# Side-chain replacements in a minibinder against a MarR family regulator

The site on this MarR family transcriptional regulator from Hyphomonadaceae posed a mixed chemical problem: covering hydrophobic helix surfaces while accommodating the charged side chains around them.

Target sequence: MPDTPPTQTFLQEFAVVTRKVRTLFDARVRKHEGMTQSRARLLLLLVRETRMTQGELATAMEVAGPTMARTIDSMEKAGLVAREVDVDDRRVRWVTLTDTAKKQARKVLDLSLTLQADVLKGISSEDIATTRRVLAAMIENVGEAEA

Starting 63-residue minibinder: NKFAEALRLFHRIARLMARQGGGDDPSEEDYDEMLGALLAAANGEADDEDVLEMLRRYEEKYA

Predicted structure:
């Protein structure tokens, strides 16, 4: 209800929007081959990159290493990802999408882009650009506060 | 808005590609190029109008 009087702080409004967007994304993902949210997110991360390490994936997914390893194991069993040991450092494990995963990854990416278009409907390019700048500044402020 | 227009055009092209059938790898490369361009636009890394122009070329190819 975008026209509700302001009864929430800015961060509370931000959290509400984030939750609603996530819920809508999850609902759309579930309609496609029973795909889980964690699988969809991992596919999105890997569609842009040739490869990512398990450590990078765990950080991006905001999960502990053992949890990431189990998700990757499950996806490897499903034929969606492959692991490679780095040629120069055996402690580094690379994760890549298989050809089998390409169609699923494309579908998830299309769902993500469609979600963005739907959520931003009727919002001007100027407002979106301003919002991107604000979000970037907030990320920097959070990083400084953690330091 | 131009991004929503580009996404609608992309979906139309995808339907045209599906109607042609087959399984030729060249159509998969074209699909990936279009999707990559849309992602770049969504990230603010490419201009929506440039993506629209590129997609119109693909529409002609699969028309």
């Amino acid at each position: 209800m975008p026209d509700t009087p302001p009864t929430q702080t800015f961060l509370q409004e931000f959290a509400v929007v984030t939750r609603k967007v996530r819920t809508l994304f999850d609902a759309r993902v579930r309609k496609h081959e029973g795909m889980t949210q964690s699988r969809a997110r991992l596919l999105l991360l890997l569609v842009r990159e040739t490869r990512m390490t398990q450590g990078e994936l765990a950080t991006a997914m905001e999960v502990a290493g053992p949890t990431m390893a189990r998700t990757i194991d499950s996806m490897e069993k499903a034929g969606l990802v492959a692991r490679e040991v780095d040629v120069d450092d055996r402690r580094v494990r690379w994760v890549t999408l298989t050809d089998t995963a390409k169609k699923q990854a494309r579908k998830v990416l299309d769902l993500s882009l469609t979600l963005q278009a739907d959520v931003l409907k009727g919002i001007s390019s100027e407002d979106i650009a301003t919002t991107r700048r604000v979000l970037a500044a907030m990320i920097e402020n959070v990083g400084e506060a953690e330091a | 808005n131009k991004f929503a227009e580009a996404l609608r055009l992309f979906h139309r092209i995808a339907r045209l590609m599906a109607r042609q059938g087959g399984g030729d790898d060249p159509s998969e490369e074209d699909y990936d190029e279009m999707l990559g361009a849309l992602l770049a636009a969504a990230n603010g890394e490419a201009d929506d109008e440039d993506v629209l122009e590129m997609l119109r070329r693909y529409e002609e190819k699969y028309a």

Nothing was measured in an assay; all structures and effects on binding were model predictions. A script chose each trial's replacements and applied them to the template, the best design so far, which also served as the comparison. Residues belong to the binder unless assigned to the target.

## Trial 1: Phe3Tyr + Phe10Gln + Leu39Tyr

Predicted affinity fell. In helix 1, Phe3 had rested on target Leu113 and Phe10 had grazed target Asp110; in helix 2, Leu39 had met target Arg48 and Leu109. Added hydroxyls may have suited these leucine surfaces poorly, but the variant could not be placed reliably.

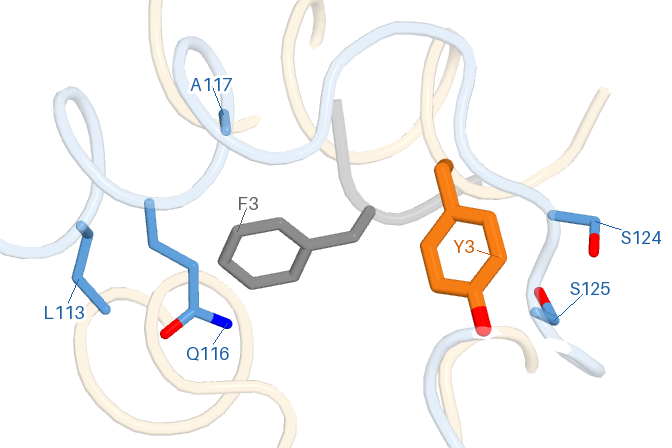
Phe3Tyr overlaid on the template's pose near target Leu113 and Gln116, with the old side chain gray, the new orange and target residues blue. Throughout, dashed lines are the polar contacts of just the one model drawn; only those that persist from model to model count as bonds in the text.

## Trial 2: Phe3His + Phe10Leu + Ala40His

This variant underperformed in silico, and its position was uncertain. Ala40 had made no lasting contact and Phe10 only a marginal one, so a plausible cause was polar histidine replacing the phenyl ring against target Leu113.

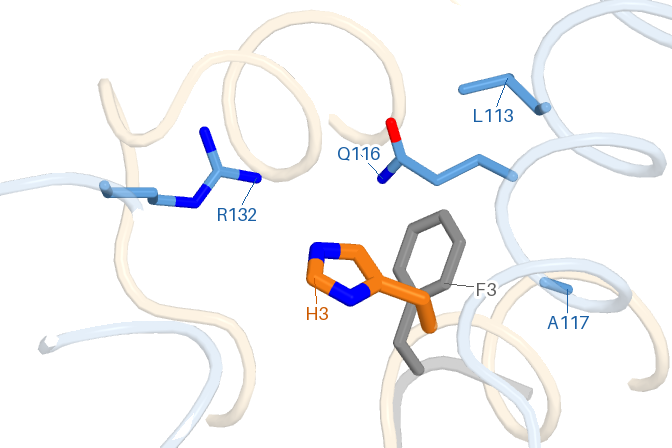
Phe3His beside target Leu113, Gln116 and Ala117.

## Trial 3: Lys2Glu + Gly36Leu

Computed binding went up, and the variant became the template. Neither position touched the target steadily before or after, and Leu39 lost its contact with target Arg48, so contacts did not explain the gain. Replacing a flexible glycine may have stabilized helix 2.

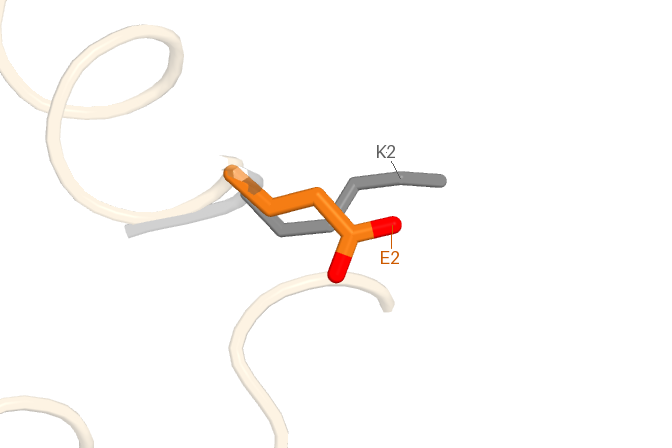
Lys2Glu, with no target residue near enough to draw.

## Trial 4: Glu28Gln + Asp32Tyr + Ala42Met

The predicted effect was strongly negative. Along helix 2, Glu28 and Asp32 had formed salt bridges with target Arg106, and the Ala42 backbone had hydrogen-bonded to target Gln116 and Arg132. No dependable complex emerged; lost charge pairing or crowding by methionine could have been responsible.

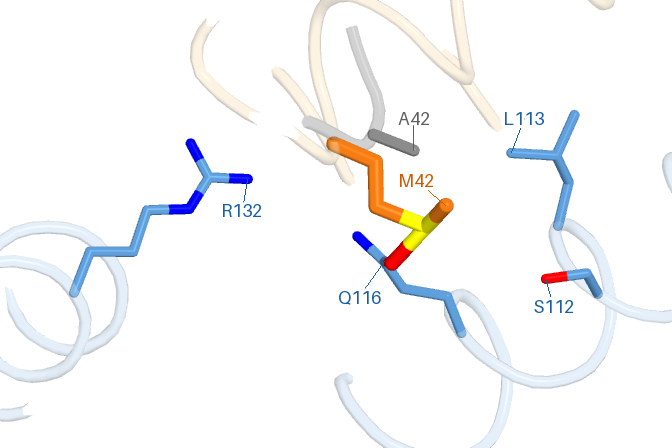
Ala42Met near target Gln116 and Arg132.

## Trial 5: Phe10Glu + His11Phe + Leu38Asn

Predicted affinity fell sharply, leaving the binding geometry unresolved. Phenylalanine could not reproduce the hydrogen bond from His11, in helix 1, to target Asp110, and Glu10 may have repelled that acid. Asn38 also put a polar group where leucine had brushed target Leu113.

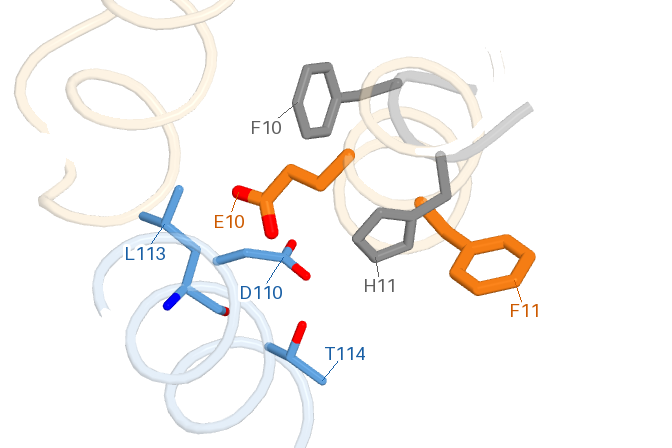
His11Phe + Phe10Glu overlaid on the template's pose near target Asp110 and Thr114.

## Trial 6: His11Lys + Leu39Phe + Glu45Asp

This combination outperformed the template in silico and was carried forward. Lys11 exchanged histidine's hydrogen bond to target Asp110 for a salt bridge, and hydrogen-bonded to target Thr114. Where Leu39 had reached only target Leu109, Phe39 also covered target Leu44, Val47 and Arg48, suggesting that the ring filled this largely hydrophobic patch better. Asp45, in a loop, preserved the salt bridge to target Arg48.

Elsewhere, Asn1 gained hydrogen bonds to the target backbone at Leu120 and Ile123, Phe3 reached target Gln116, and Leu7 left target Thr114. No single replacement could be credited.

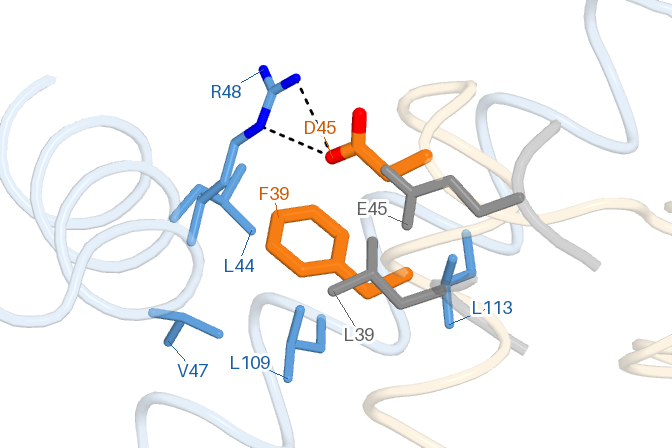
Leu39Phe + Glu45Asp with target Leu44, Val47, Arg48 and Leu109.

## Trial 7: Ala4Val + Leu35His + Leu38Ala

Computed binding went down steeply, with no trustworthy arrangement of the chains. Ala4 had only skimmed target Ala117, whereas Leu35 had lain against target Arg106 and Leu109, and Leu38 against target Leu113. Making one helix 2 leucine polar and shortening the other probably eroded hydrophobic packing.

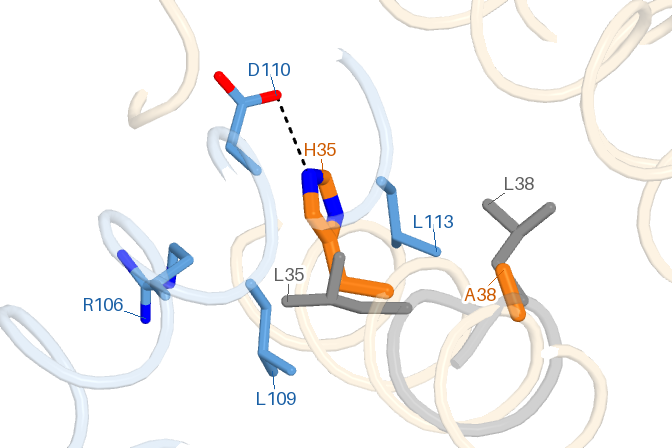
Leu35His + Leu38Ala facing target Arg106, Leu109 and Leu113.

## Trial 8: Asn1Tyr + Lys11Arg + Asp32Glu

A large fall in predicted affinity followed. Tyrosine removed the Asn1 amide beside the target backbone. The other replacements conserved charge but may have distorted the salt bridges to target Asp110 and Arg106; the new contacts could not be established.

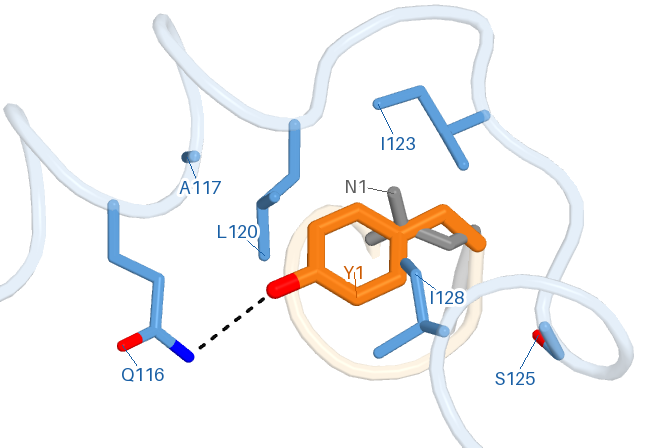
Asn1Tyr near target Leu120, Ile123 and Ser125.

## Trial 9: Asn1Leu + Phe3Leu + Tyr31Trp

The variant underperformed markedly in silico and had no clear placement. Phe3 had spanned target Leu113, Gln116 and Ala117, and Tyr31, in helix 2, had leaned on target Arg106. Resizing both while removing the Asn1 amide may have spoiled the fit.

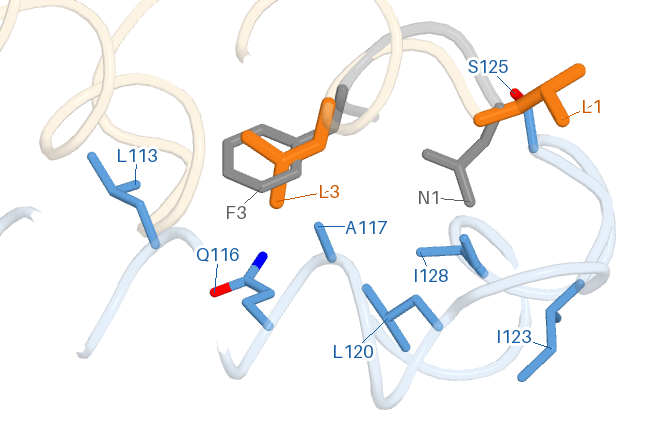
Phe3Leu + Asn1Leu alongside target Leu113, Ala117 and Leu120.

## Trial 10: Phe3Met + Lys11Asn + Gly44Gln

Computed binding went far down. Neutral, shorter Asn11 could not keep lysine's salt bridge to target Asp110, and Met3 lacked the ring that had covered target Leu113. Both were plausible costs, although the complex was poorly defined. Loop residue Gly44 had scarcely met target Arg132.

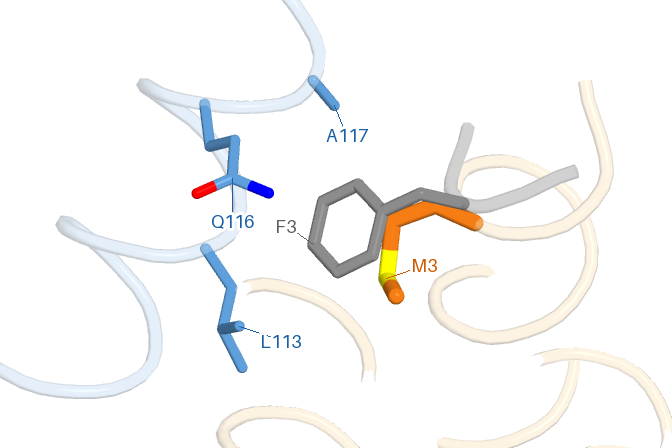
Phe3Met beside target Leu113, Gln116 and Ala117.

## Trial 11: Glu28Tyr + Leu35Met + Asn43Lys

These replacements had a large negative predicted effect. Tyr28 only grazed target Arg106, forfeiting a salt bridge, and Met35 shifted from target Arg106 and Leu109 to Leu109 and Leu113. Asn43 had rested on target Arg48; Lys43 put a like charge there, though its backbone hydrogen-bonded to target Arg132. Asp45 lost its bridge to target Arg48, and Phe39 left target Val47. Poorer charge matching was a likely cause.

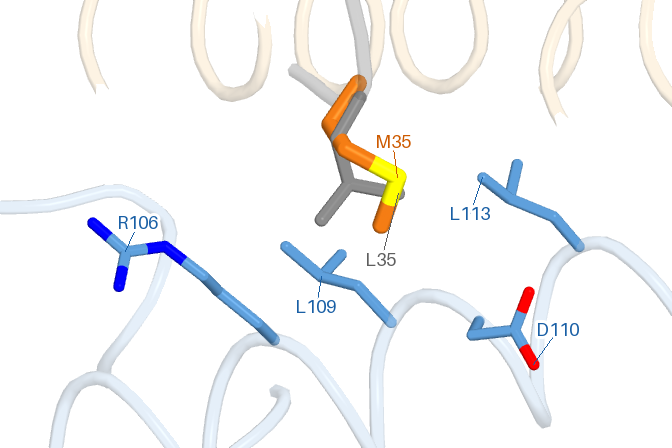
Leu35Met among target Arg106, Leu109 and Leu113.

## Trial 12: Lys11Arg + Asp32Gln + Leu38Tyr

Predicted affinity fell greatly, and no reliable interface was obtained. Gln32 removed a charge paired with target Arg106, tyrosine may have crowded target Leu113, and arginine may have fitted target Asp110 less well than lysine.

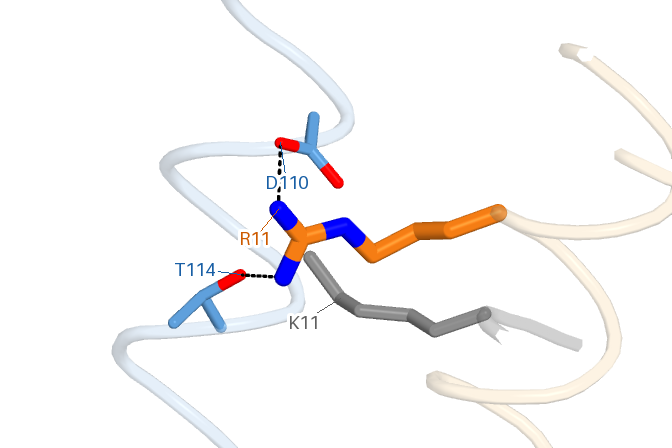
Lys11Arg near target Asp110 and Thr114.

## Trial 13: Phe3Asn + Asn43Glu + Asp45Leu

In silico, this set underperformed by a wide margin, with its orientation unsettled. It removed both the ring on target Leu113 and the loop acid paired with target Arg48. Any attraction between Glu43 and that arginine apparently failed to compensate.

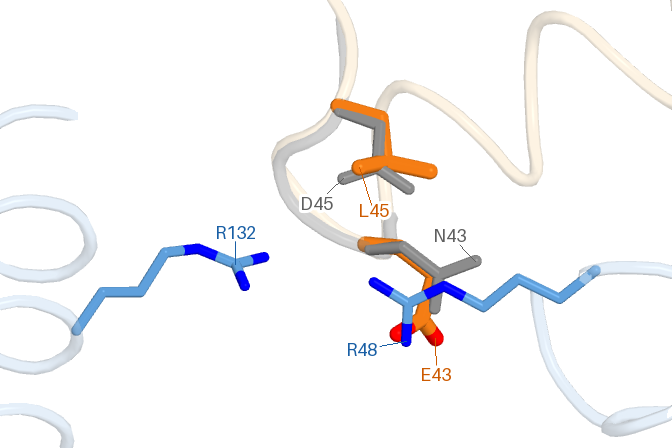
Asn43Glu + Asp45Leu overlaid on the template's pose near target Arg48 and Arg132.

## Trial 14: Leu38Ile + Gly44Asp + Asp45Trp

Computed binding went down heavily. Tryptophan could not replace the Asp45 salt bridge to target Arg48. Losing glycine may also have strained the loop, and isoleucine may have fitted target Leu113 poorly, but the structure was too uncertain to tell.

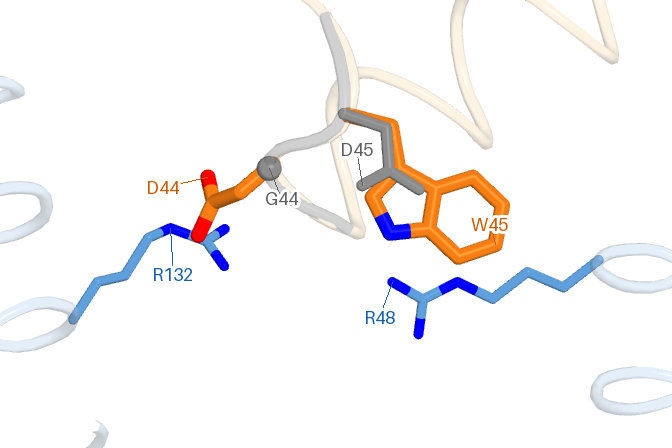
Asp45Trp + Gly44Asp overlaid on the template's pose beside target Arg48 and Arg132.

## Trial 15: Phe3Met + Leu35Glu + Leu36Tyr

The predicted effect was again strongly negative, without a credible binding mode. Glu35 put a charge where leucine had covered target Leu109, probably a costly burial. The Phe3 ring was also lost, and bulky tyrosine replaced a leucine that had lightly touched target Val47 and Leu109.

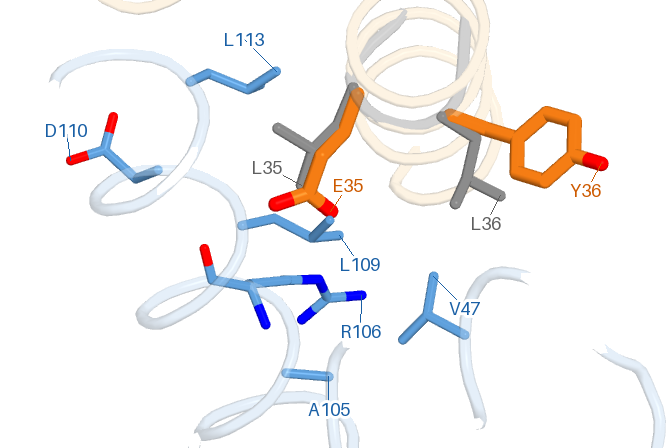
Leu35Glu + Leu36Tyr overlaid on the template's pose near target Val47, Arg106 and Leu109.

## Trial 16: Leu35Ile + Phe39Tyr + Asn43Lys

Predicted affinity fell far below the template's. Tyr39 kept target Leu109 but lost target Leu44, Val47 and Arg48, suggesting that the patch disfavored a hydroxyl. Ile35 traded target Arg106 for Leu113, Lys43 again brought positive charge near target Arg48, and Asn1 lost its hydrogen bond to target Ile123.

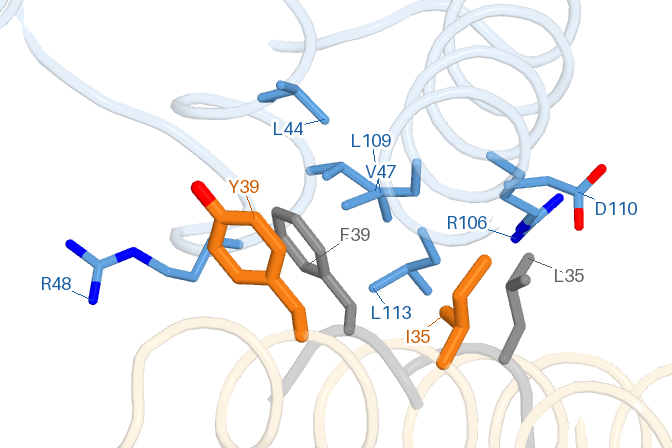
Phe39Tyr + Leu35Ile with target Leu44, Val47, Arg48 and Leu109.

## Trial 17: Ala4Val + Leu7Tyr + Ser27Ala

Predicted affinity rose, making this the template. In helix 1, Val4 turned a glancing contact into packing against target Ala117 and Leu120. Tyr7 retained leucine's contact with target Leu113, added target Thr114 and Ala117, and hydrogen-bonded to the threonine. Asn1 also reached target Ser125, while position 27 stayed off the interface. The wider coverage presumably outweighed the lost hydrogen bond between Ala42 and target Gln116.

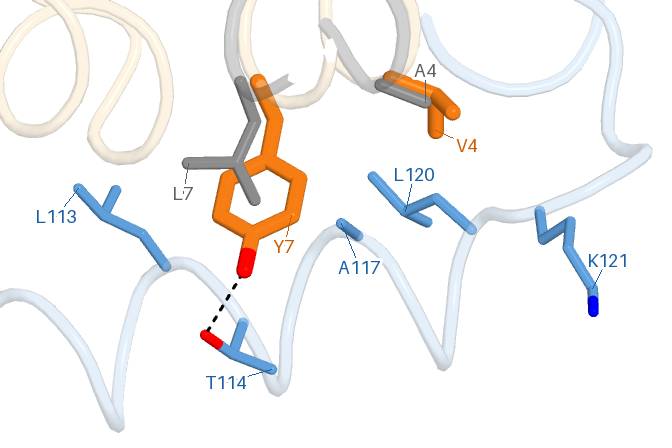
Leu7Tyr + Ala4Val facing target Thr114, Ala117 and Leu120.

## Trial 18: Phe10Leu + Asp25Glu + Leu52Phe

The predicted effect was positive, and all three replacements were kept. These positions, in helices 1, 2 and 3 respectively, had no persistent target contact before or after. Leu36 newly settled against target Leu109, hinting at an indirect adjustment, but the cause remained unclear.

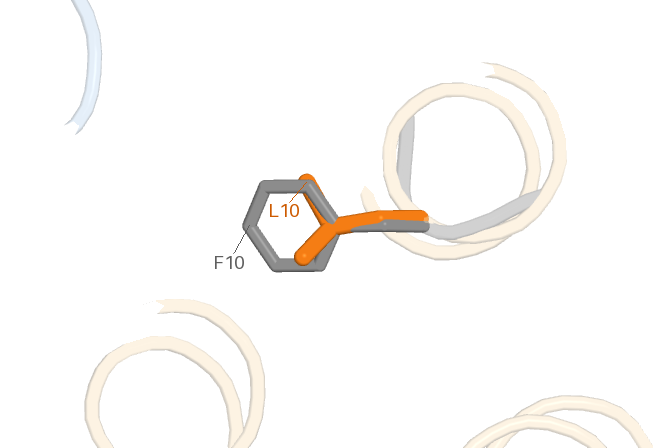
Phe10Leu, with no target residue close enough to show.

## Trial 19: Asn1Leu + Glu28Trp

Computed binding went down, so the template stood. Leu1 lost asparagine's hydrogen bonds to target Leu120 and Ile123 and merely brushed the target loop. Trp28 lay against target Arg106 in place of a salt bridge, and Asp32 lost its packing there. Nonpolar contact seemed a poor substitute for these polar interactions.

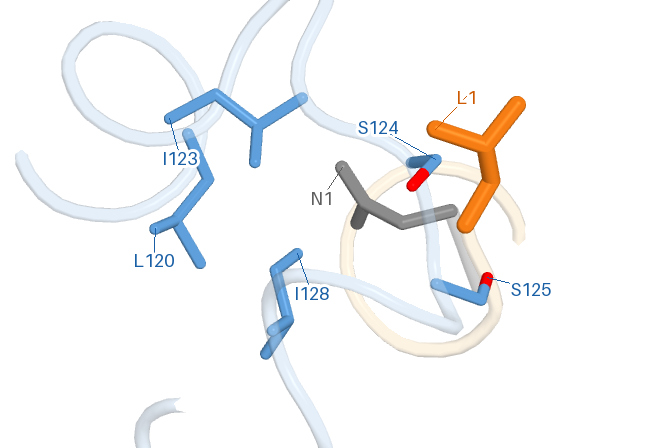
Asn1Leu near target Leu120, Ile123 and Ser125.

## The resulting design and what the predictions favor

The trial 18 design was best overall, far outperforming the start in silico with a confidently predicted interface. It combined the replacements from trials 3, 6, 17 and 18.

Final sequence: NEFVEAYRLLKRIARLMARQGGGDEPAEEDYDEMLLALFAAANGDADDEDVFEMLRRYEEKYA

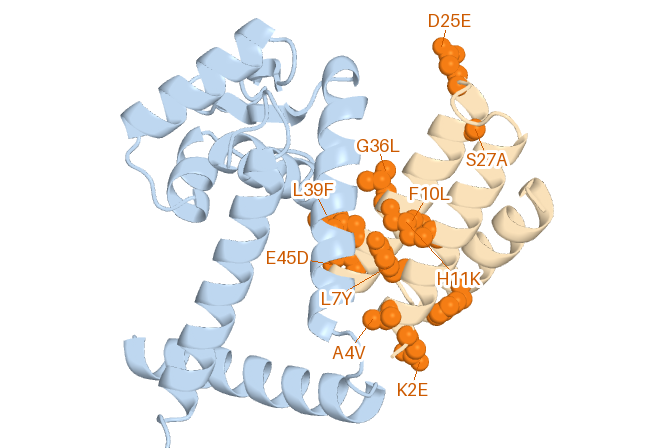
The final complex, with the target pale blue, the binder pale orange and side chains differing from the start as orange spheres.

Because replacements were always grouped, preferences at single positions remain inferences. The predictions favor a hydrophobic center: Phe3, Val4 and Tyr7 along target Leu113, Ala117 and Leu120; leucines at 35, 36 and 38 over target Leu109 and Leu113; and Phe39 extending to target Leu44 and Val47.

Around that center, they favor matched polar partners: acids at 28 and 32 for target Arg106, an acid at 45 and neutral Asn43 for target Arg48, Lys11 and Tyr31 for target Asp110, and Asn1 for the target backbone. They argue against replacing Phe3, adding polarity at 35, 38 or 39, removing salt-bridging charges, or placing a positive charge beside target Arg48.